# Fitting an antibody to a bAvd-like domain

The target is a bAvd-like domain-containing protein from Pseudomonadota. The site is largely helical, with a short loop between two of its helices.

Target sequence: MAITSELPIYKVAYDLLDAITDLARNMPRDFKQSIGGKLRDECVEIVTLIFRANCAREKTPHLDALIERLQVAELLLRLSRDKVLISTGQYAKAIALTDKVGKQAGGWRKYAMSPASSGSRP

Starting antibody Fv: VH: EVQLVESGGGLVQPGGSLRLSCAASGFTISSSWMHWVRQAPGKGLEWVASIILSIDYLSYADSVKGRFTISADTSKNTAYLQMNSLRAEDTAVYYCARVEFSDDPRDDPDAIDYWGQGTLVTVSS VL: DIQMTQSPSSLSASVGDRVTITCRASQSIGSYLAWYQQKPGKAPKLLIYSASNLQSGVPSRFSGSRSGTDFTLTISSLQPEDFATYYCQQSFGSIWTFGQGTKVEIK

Predicted structure:
């Protein structure tokens, strides 16, 4: 079992949380507490699910939950762009990070479903 | 060295079509934010469209939405602007333009750092 | 759409003068504002990004500032090569918009 903070997927998820914190900072007060807060909470949960998957014998339930949380985060990011609460550049950076987390989560899920899996990967 | 070279401009009748090309060198368009900006003779700058290939994101000015299509071919490192149903008011010099994304998530430059020299499109009956 | 109102539309100045050009955004855009210089027959050139950051290779006599939705480009001591048209541009929205331009002419 690798230390969670050393996993490639953790690094990308942390960068996502950092990006979300920055883009929420400039939202109007009413949206900062609602959409901004929800975005941050989803990204903290994503990081939490990486930790749980790293520590769990059965990783798939946590990775499936993580992938679902990513879809919610992407929806909220699109909504934030559509309401002009964030810049298009902020949207693009955050979406690229969610895509990276998703690809690594999918690869980890595939590895964890292997009969011969020997430990945590990504 | 970064270079952007537009081609495909020319004279076309109203209702006609034209395809502009922007050949990029010195960087990879697949990791960049590519734009088209136009300038009618004696007028100011007007943003037309942009593409972010990495996330399949397209955006268009209202004045061209439904008539113009931005696209790119990563194997040729080239961006395109397909212009259909052309009107006289589309007459302009069309510039290809690039925005680089910063590696630092706290740094949002979001500005055009390189422009091509432009290609003239004339729509005249 | 986010409108950028640029003023003045033109100005005349002498070499050595301090020149100030302003843009006002129709809504909050944070610091997502760039300034460009364009000389006749040439493509625009980036001067300032993120409202106040000087682009590499641009002389230090150029500076940008922001107060709320008001943005200012300042040329501290105008030089002969600075006679050009200047544009502000917002990059916050999904549709980008330019100000109408300010032509700086020799007096």
């Amino acid at each position: 079992m690798a230390i969670t903070s050393e996993l490639p997927i953790y690094k990308v998820a942390y960068d996502l949380l950092d990006a979300i914190t920055d883009l929420a900072r400039n939202m109007p007060r009413d949206f900062k507490q609602s959409i901004g807060g929800k975005l941050r909470d989803e990204c903290v949960e994503i990081v939490t699910l990486i930790f749980r998957a790293n520590c769990a014998r059965e990783k798939t339930p946590h990775l499936d939950a993580l992938i679902e949380r990513l879809q919610v985060a992407e929806l909220l990011l699109r909504l934030s762009r559509d309401k002009v609460l964030i810049s298009t550049g902020q949207y693009a950076k955050a979406i690229a990070l969610t895509d990276k987390v998703g690809k690594q989560a999918g690869g980890w899920r595939k590895y964890a479903m292997s009969p011969a899996s020997s430990g945590s990967r990504p | 060295e970064v270079q952007l070279v537009e081609s495909g401009g020319g004279l076309v009748q109203p209702g006609g079509s034209l395809r502009l090309s922007c050949a990029a060198s010195g960087f990879t368009i697949s990791s960049s934010w590519m734009h088209w900006v136009r300038q009618a003779p004696g007028k100011g700058l007007e943003w037309v469209a942009s593409i972010i290939l990495s996330i399949d994101y397209l955006s268009y000015a209202d004045s061209v939405k439904g008539r113009f299509t931005i696209s790119a071919d990563t194997s040729k490192n080239t961006a395109y602007l397909q212009m259909n149903s052309l009107r006289a008011e589309d007459t302009a010099v069309y510039y290809c333009a690039r925005v680089e994304f910063s590696d630092d998530p706290r740094d949002d430059p979001d500005a055009i750092d390189y422009w091509g020299q432009g290609t003239l499109v004339t729509v005249s009956s | 759409d986010i409108q950028m109102t640029q003023s003045p539309s033109s100005l005349s100045a002498s070499v050595g003068d301090r020149v100030t050009i302003t843009c006002r955004a129709s809504q909050s855009i944070g610091s997502y504002l760039a300034w460009y210089q364009q000389k006749p027959g040439k493509a625009p050139k980036l001067l300032i990004y993120s409202a106040s950051n000087l682009q590499s290779g641009v002389p230090s006599r150029f500076s940008g500032s922001r107060s709320g939705t008001d943005f200012t480009l300042t040329i501290s001591s105008l030089q002969p090569e600075d006679f050009a048209t200047y544009y502000c541009q917002q990059s916050f929205g999904s549709i980008w918009t330019f100000g109408q331009g300010t032509k700086v002419e020799i007096k």

Numbering runs sequentially along each chain, and antibody residues are labelled heavy or light. All structures and binding effects here were computed, so they are plausible estimates rather than measurements. Each step was built on the current lead, initially the starting Fv, and compared with it.

## The patch around target Thr88 and Ala92

Step 1 swapped heavy Ile52 to Thr and heavy Ile55 to Tyr. Ile52 had grazed target Thr88 and Ala92, while Ile55 lay against Ala92, Ile95 and Ala96. The pair ranked far lower, with no reliable pose. Added polarity or bulk may have suited this nonpolar patch poorly.

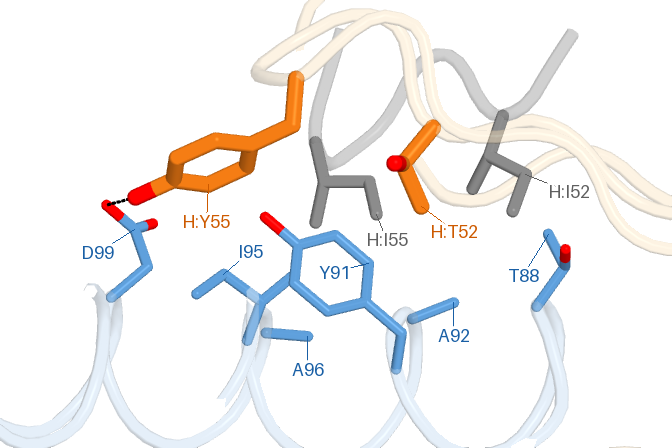
Heavy Ile55 to Tyr and Ile52 to Thr near target Thr88, Ala92 and Ile95, with old side chains gray, new ones orange and target residues blue. Each close-up shows one of several predicted models, with close polar atoms joined by dashes; the text goes by what most predictions agree on, which may be fewer bonds.

Step 2 combined heavy Ile55 to Val with light Phe92 to Tyr. Phe92 had rested on target Val84, Ile86 and Ser87, its backbone hydrogen-bonded to Thr88. A large predicted loss followed, and the model could not place the antibody confidently, leaving the cause open.

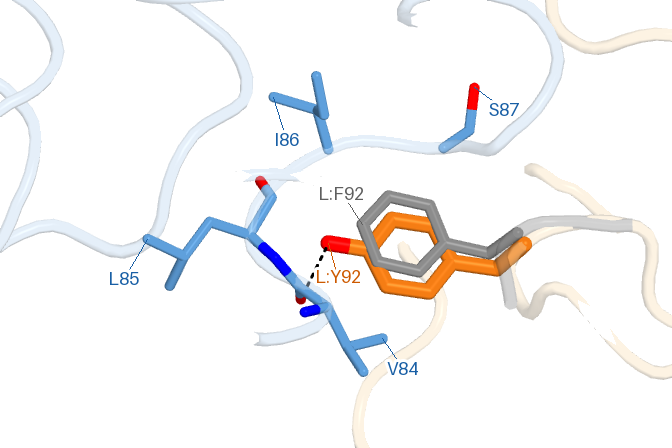
Light Phe92 to Tyr beside target Val84, Leu85, Ile86 and Ser87.

Step 3 changed heavy Asp110 to Gly and light Ser91 to His. Both had brushed target Ser87, and Asp110 also Gly89. The design came out far behind in the prediction, without a dependable pose. Such faint contacts do not explain the drop.

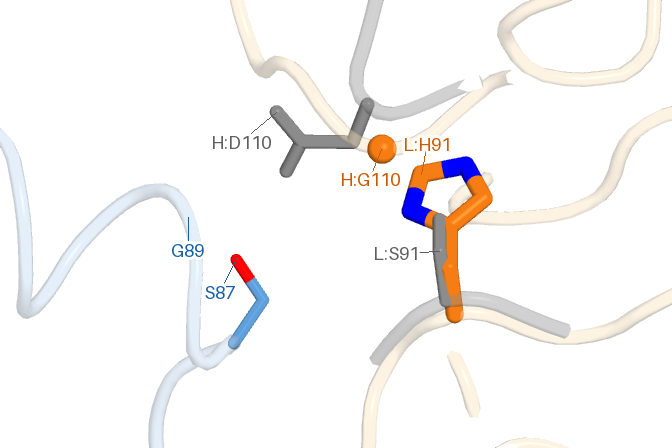
Light Ser91 to His and heavy Asp110 to Gly near target Ser87 and Gly89.

Step 4 took heavy Tyr57 to Ser and heavy Asp108 to Glu. The tyrosine had covered target Arg81, Thr88 and Tyr91, and the aspartate had formed a salt bridge with Lys93. This was predicted to diminish binding, and the pose became uncertain. Losing the broad ring or lengthening the acid could have been responsible.

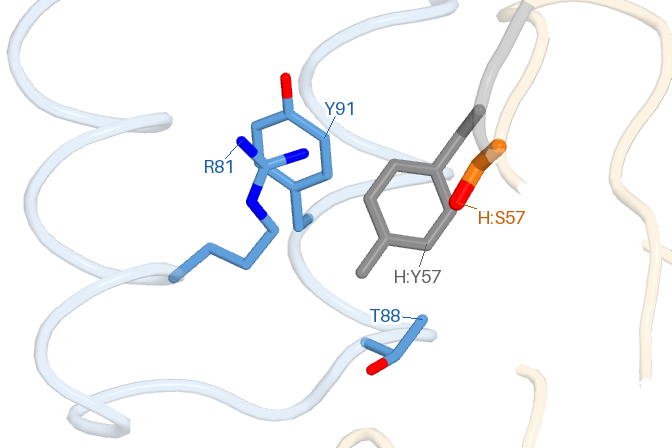
Heavy Tyr57 to Ser with target Arg81, Thr88 and Tyr91.

Step 5 swapped heavy Phe101 to Val and light Gln27 to Ile. Phe101 had leaned on target Ala92 and Lys93, whereas Gln27 only skimmed Val84. The variant ranked much lower, with no trustworthy pose. Valine may have been too short, though neither swap was tested alone.

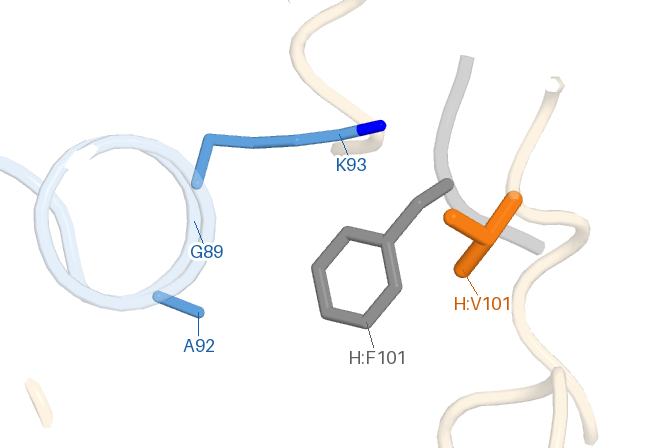
Heavy Phe101 to Val by target Gly89, Ala92 and Lys93.

Step 6 paired heavy Asp107 to Glu with light Ser94 to Ala. The old residues had made backbone hydrogen bonds to target Lys93 and Thr88, respectively. The prediction was essentially level, and the lead stayed. Glu107 kept its bond, as backbone contacts often can. Light residues 92 to 94 lost theirs to Thr88, so the contacts do not explain the tie.

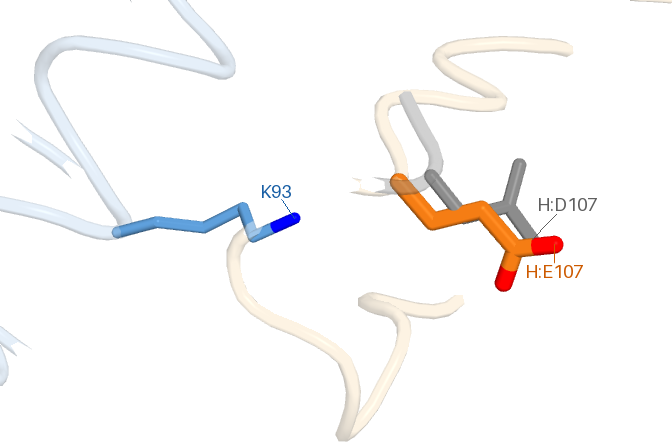
Heavy Asp107 to Glu next to target Lys93.

Step 7 changed heavy Trp33 to Thr and heavy Ile55 to Gly, removing a ring from target Thr88 and Gly89 and a branched chain from the Ala92 patch. This was predicted to destabilize the complex severely. No convincing pose emerged, plausibly because so much packing surface was gone.

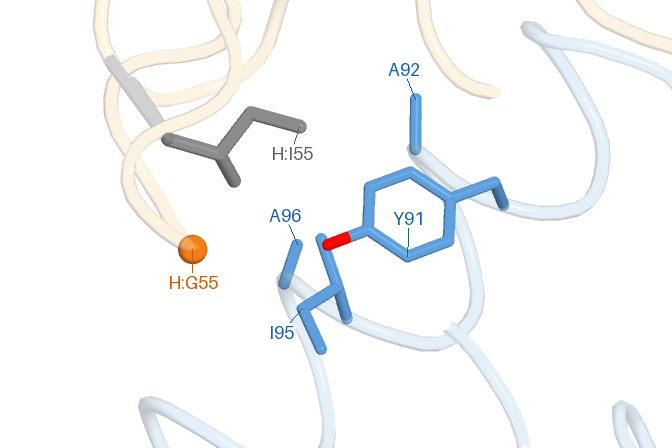
Heavy Ile55 to Gly opposite target Tyr91, Ala92, Ile95 and Ala96.

## CDR-H3 and the neighbouring loops

Step 8 made a single swap, heavy Pro105 to Ile, where proline had lain against target Ala19. It was predicted to boost binding and became the current lead. Ile105 only grazed Lys93, but heavy Arg106 took over from Asp107 in hydrogen-bonding to that lysine, and heavy Asp108 and Pro109 settled against target Gln90 and Gly89. Removing proline's backbone constraint probably let the loop rearrange.

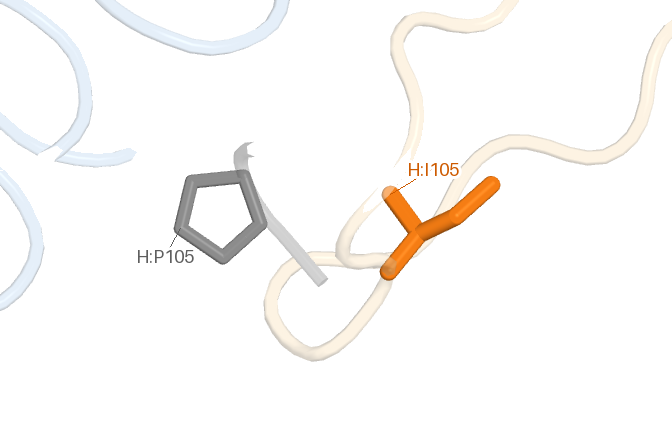
Heavy Pro105 to Ile, with the old binder overlaid on the new pose and no target residue near enough to draw.

Step 9 swapped light Trp96 to Phe, at a position with no persistent target contact. The result was a large predicted loss. Phe96 made no steady contact either, yet CDR-H3 lost contacts with target Gln90, Lys93 and Ala96, while heavy Ile105 reached Ala19. The larger ring may have supported that loop indirectly.

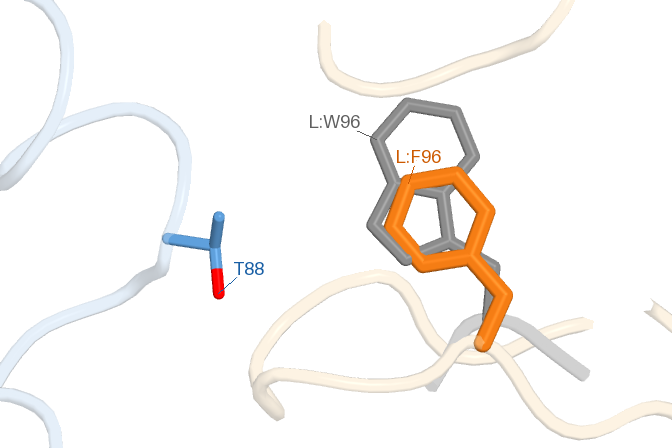
Light Trp96 to Phe with target Thr88.

Step 10 tried heavy Phe101 to Tyr and light Phe92 to Leu. The heavy ring had touched target Ala92, Lys93 and Ala96, and the light ring the Val84 loop. The pair fell far behind in the prediction and gave no credible pose. Either the added hydroxyl or the missing ring might have disturbed packing.

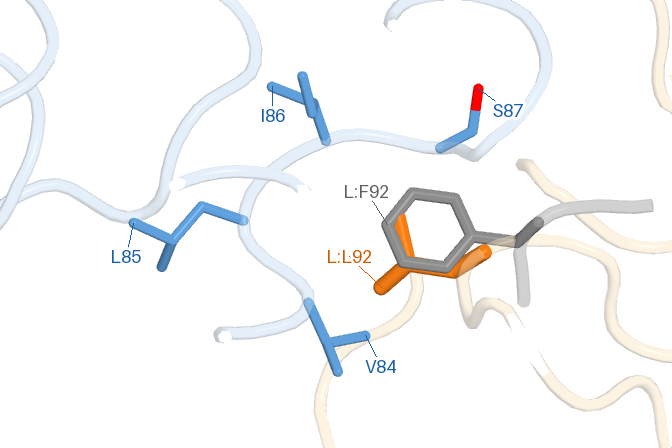
Light Phe92 to Leu along target Val84 to Ser87.

Step 11 revisited those contacts with heavy Phe101 to Leu and light Phe92 to Tyr. It ranked lower. Tyr92 preserved the old contacts, but Leu101 merely brushed target Ala92. Heavy Arg106 traded its Lys93 bond for a salt bridge with target Asp22, and CDR-H3 lost packing on Gly89 and Gln90. That shift may have mattered, but neither swap can be singled out.

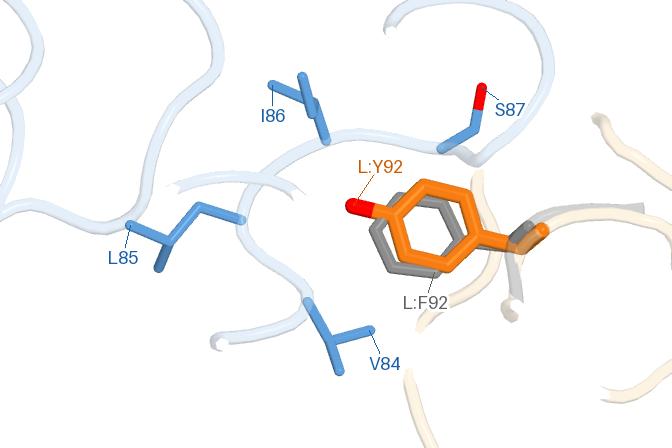
Light Phe92 to Tyr along target Val84 to Ser87.

Step 12 combined heavy Ile52 to Thr with light Tyr32 to His. Ile52 had skimmed target Ala92, and Tyr32 had packed against Ser87 and Gln90. The swaps were predicted to diminish binding sharply, leaving the pose unresolved. Thr52 had now featured in both this loss and step 1, though never alone.

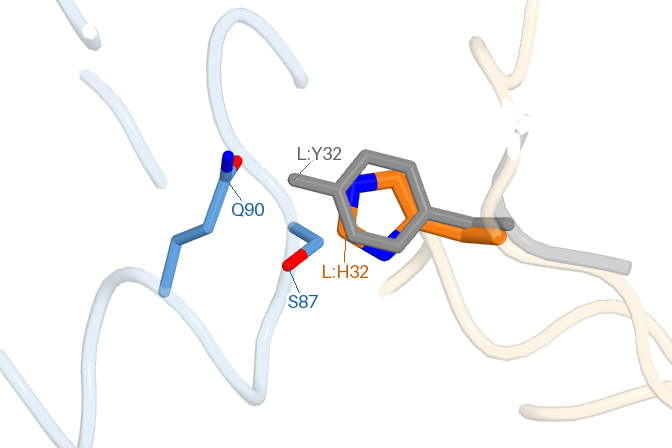
Light Tyr32 to His facing target Ser87 and Gln90.

Step 13 changed heavy Ile105 to Val and heavy Pro109 to Ala. Ile105 had grazed target Lys93, and Pro109 had rested on Gly89. The design came out ahead in the prediction, and both swaps were carried forward. Val105 nestled against target Ala19, Lys93 and Ala94, while Ala109 made no lasting contact. Heavy Arg106 formed a salt bridge with target Asp22, heavy Asp110 formed one with Lys93, and heavy Asp107 regained its backbone bond. A smaller side chain and freer backbone may together have improved the fit.

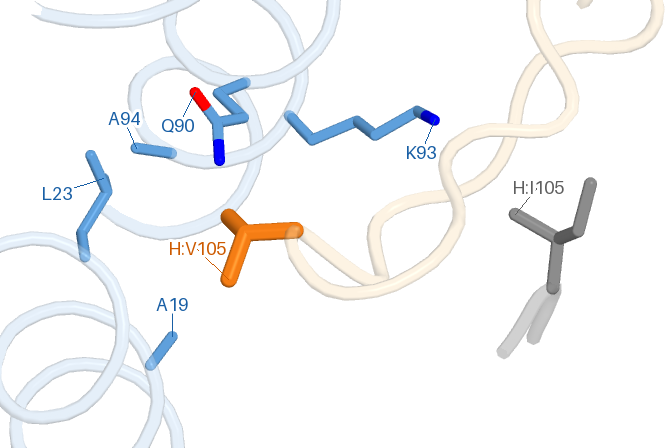
Heavy Ile105 to Val near target Ala19, Lys93 and Ala94, with the old binder overlaid on the new pose.

Step 14 swapped heavy Arg106 to Lys and heavy Asp107 to Phe. Arg106 had bridged to target Asp18 and Asp22, and Asp107 had made the backbone bond to Lys93. A predicted loss resulted. Phe107 retained that bond, but Lys106 found no steady partner, and the heavy Asp110 salt bridge vanished. Lysine may be a poor substitute for arginine's broad charged group here.

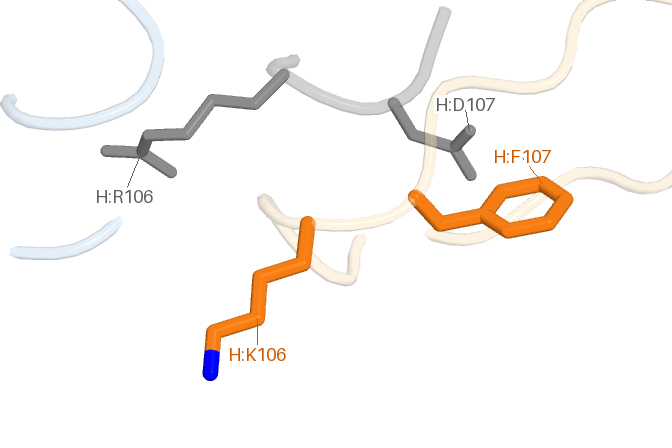
Heavy Arg106 to Lys and Asp107 to Phe, with the old binder overlaid on the new pose and no target residue within drawing range.

Step 15 took heavy Asp103 to Asn and heavy Arg106 to Tyr. Asp103 had touched target Leu97 and paired with Lys100, while Arg106 held the two target aspartates. This was predicted to destabilize the complex. Asn103 only brushed Lys93 and Lys100, and Tyr106 packed against and hydrogen-bonded to Asp22. These neutral contacts apparently did not make up for the salt bridges.

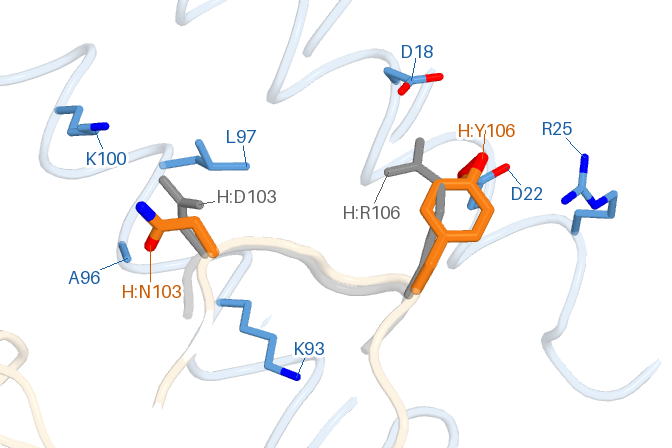
Heavy Arg106 to Tyr and Asp103 to Asn among target Asp18, Asp22, Leu97 and Lys100.

## The helix face and target Arg81

Step 16 swapped heavy Ile55 to Trp alone, over target Ala92, Ile95 and Ala96. It ranked far lower. Trp55 lay against Ala96 and Asp99 instead, and heavy Asp103 and light Tyr32 lost polar contacts. With tyrosine, valine and glycine also appearing in losing pairs, this spot probably favors isoleucine's particular size and shape.

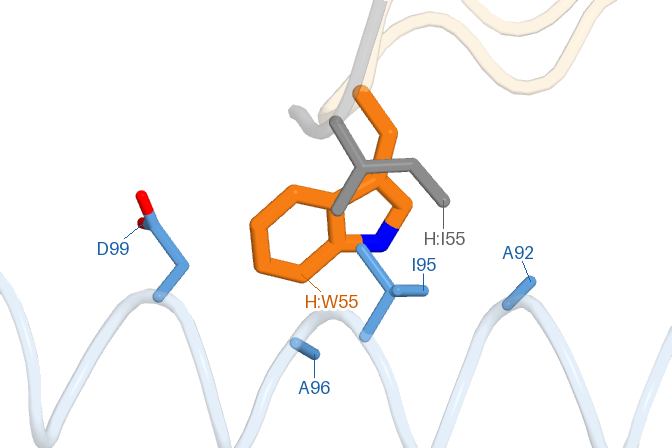
Heavy Ile55 to Trp over target Ala92, Ile95, Ala96 and Asp99.

Step 17 paired heavy Phe101 to Leu with light Ser94 to Glu. Phe101 had packed against target Ala92, Lys93 and Ala96, and Ser94 had made a backbone bond to Thr88. The pair was predicted to stabilize the complex and became the current lead. Glu94 kept that bond and added a salt bridge with target Arg81, despite the like charge of nearby Asp82. Leu101 packed only against Lys93, and heavy Asp103 lost its salt bridge. Since Leu101 also appeared in step 11's loss, Glu94 is the likelier contributor, though it was never isolated.

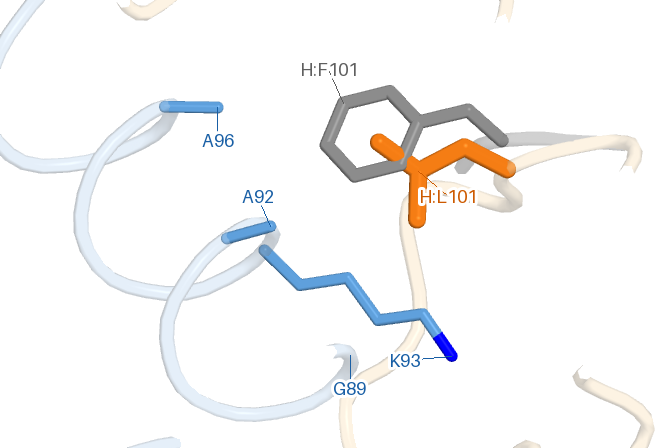
Heavy Phe101 to Leu beside target Gly89, Ala92, Lys93 and Ala96.

## The whole interface

That design was the overall best, ranking far above the start with a confidently predicted interface. It carried heavy Leu101, Val105 and Ala109, and light Glu94.

Final sequence: VH: EVQLVESGGGLVQPGGSLRLSCAASGFTISSSWMHWVRQAPGKGLEWVASIILSIDYLSYADSVKGRFTISADTSKNTAYLQMNSLRAEDTAVYYCARVELSDDVRDDADAIDYWGQGTLVTVSS VL: DIQMTQSPSSLSASVGDRVTITCRASQSIGSYLAWYQQKPGKAPKLLIYSASNLQSGVPSRFSGSRSGTDFTLTISSLQPEDFATYYCQQSFGEIWTFGQGTKVEIK

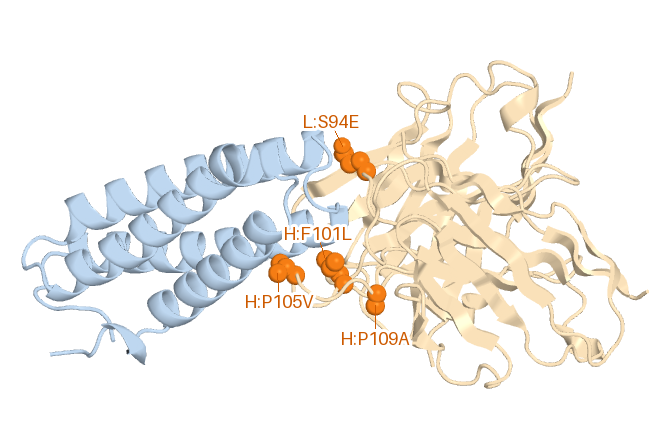
The final complex, with the target pale blue, the binder pale orange and side chains differing from the start as orange spheres.

The predictions favored isoleucine at heavy 55 against target Ala92, Ile95 and Ala96, with aromatic rings at heavy 33 and 57 and light 32 and 92 around the Val84 to Tyr91 stretch. Most of that evidence came from paired swaps. Light 92 to 94 supplied backbone bonds to target Thr88.

The best-ranked design also matched charges: heavy Arg106 to target Asp18 and Asp22, heavy Asp110 to Lys93, and light Glu94 to Arg81. Small, nonpolar heavy Val105 fitted against target Ala19 and Leu23, while heavy Leu101 and the backbones of heavy 104 and 107 engaged Lys93.

The predictions argued against proline at heavy 105, a bulky ring at heavy 55 and, less firmly, replacing heavy Arg106. They also favored keeping light Trp96, even though it had no steady hold on the target.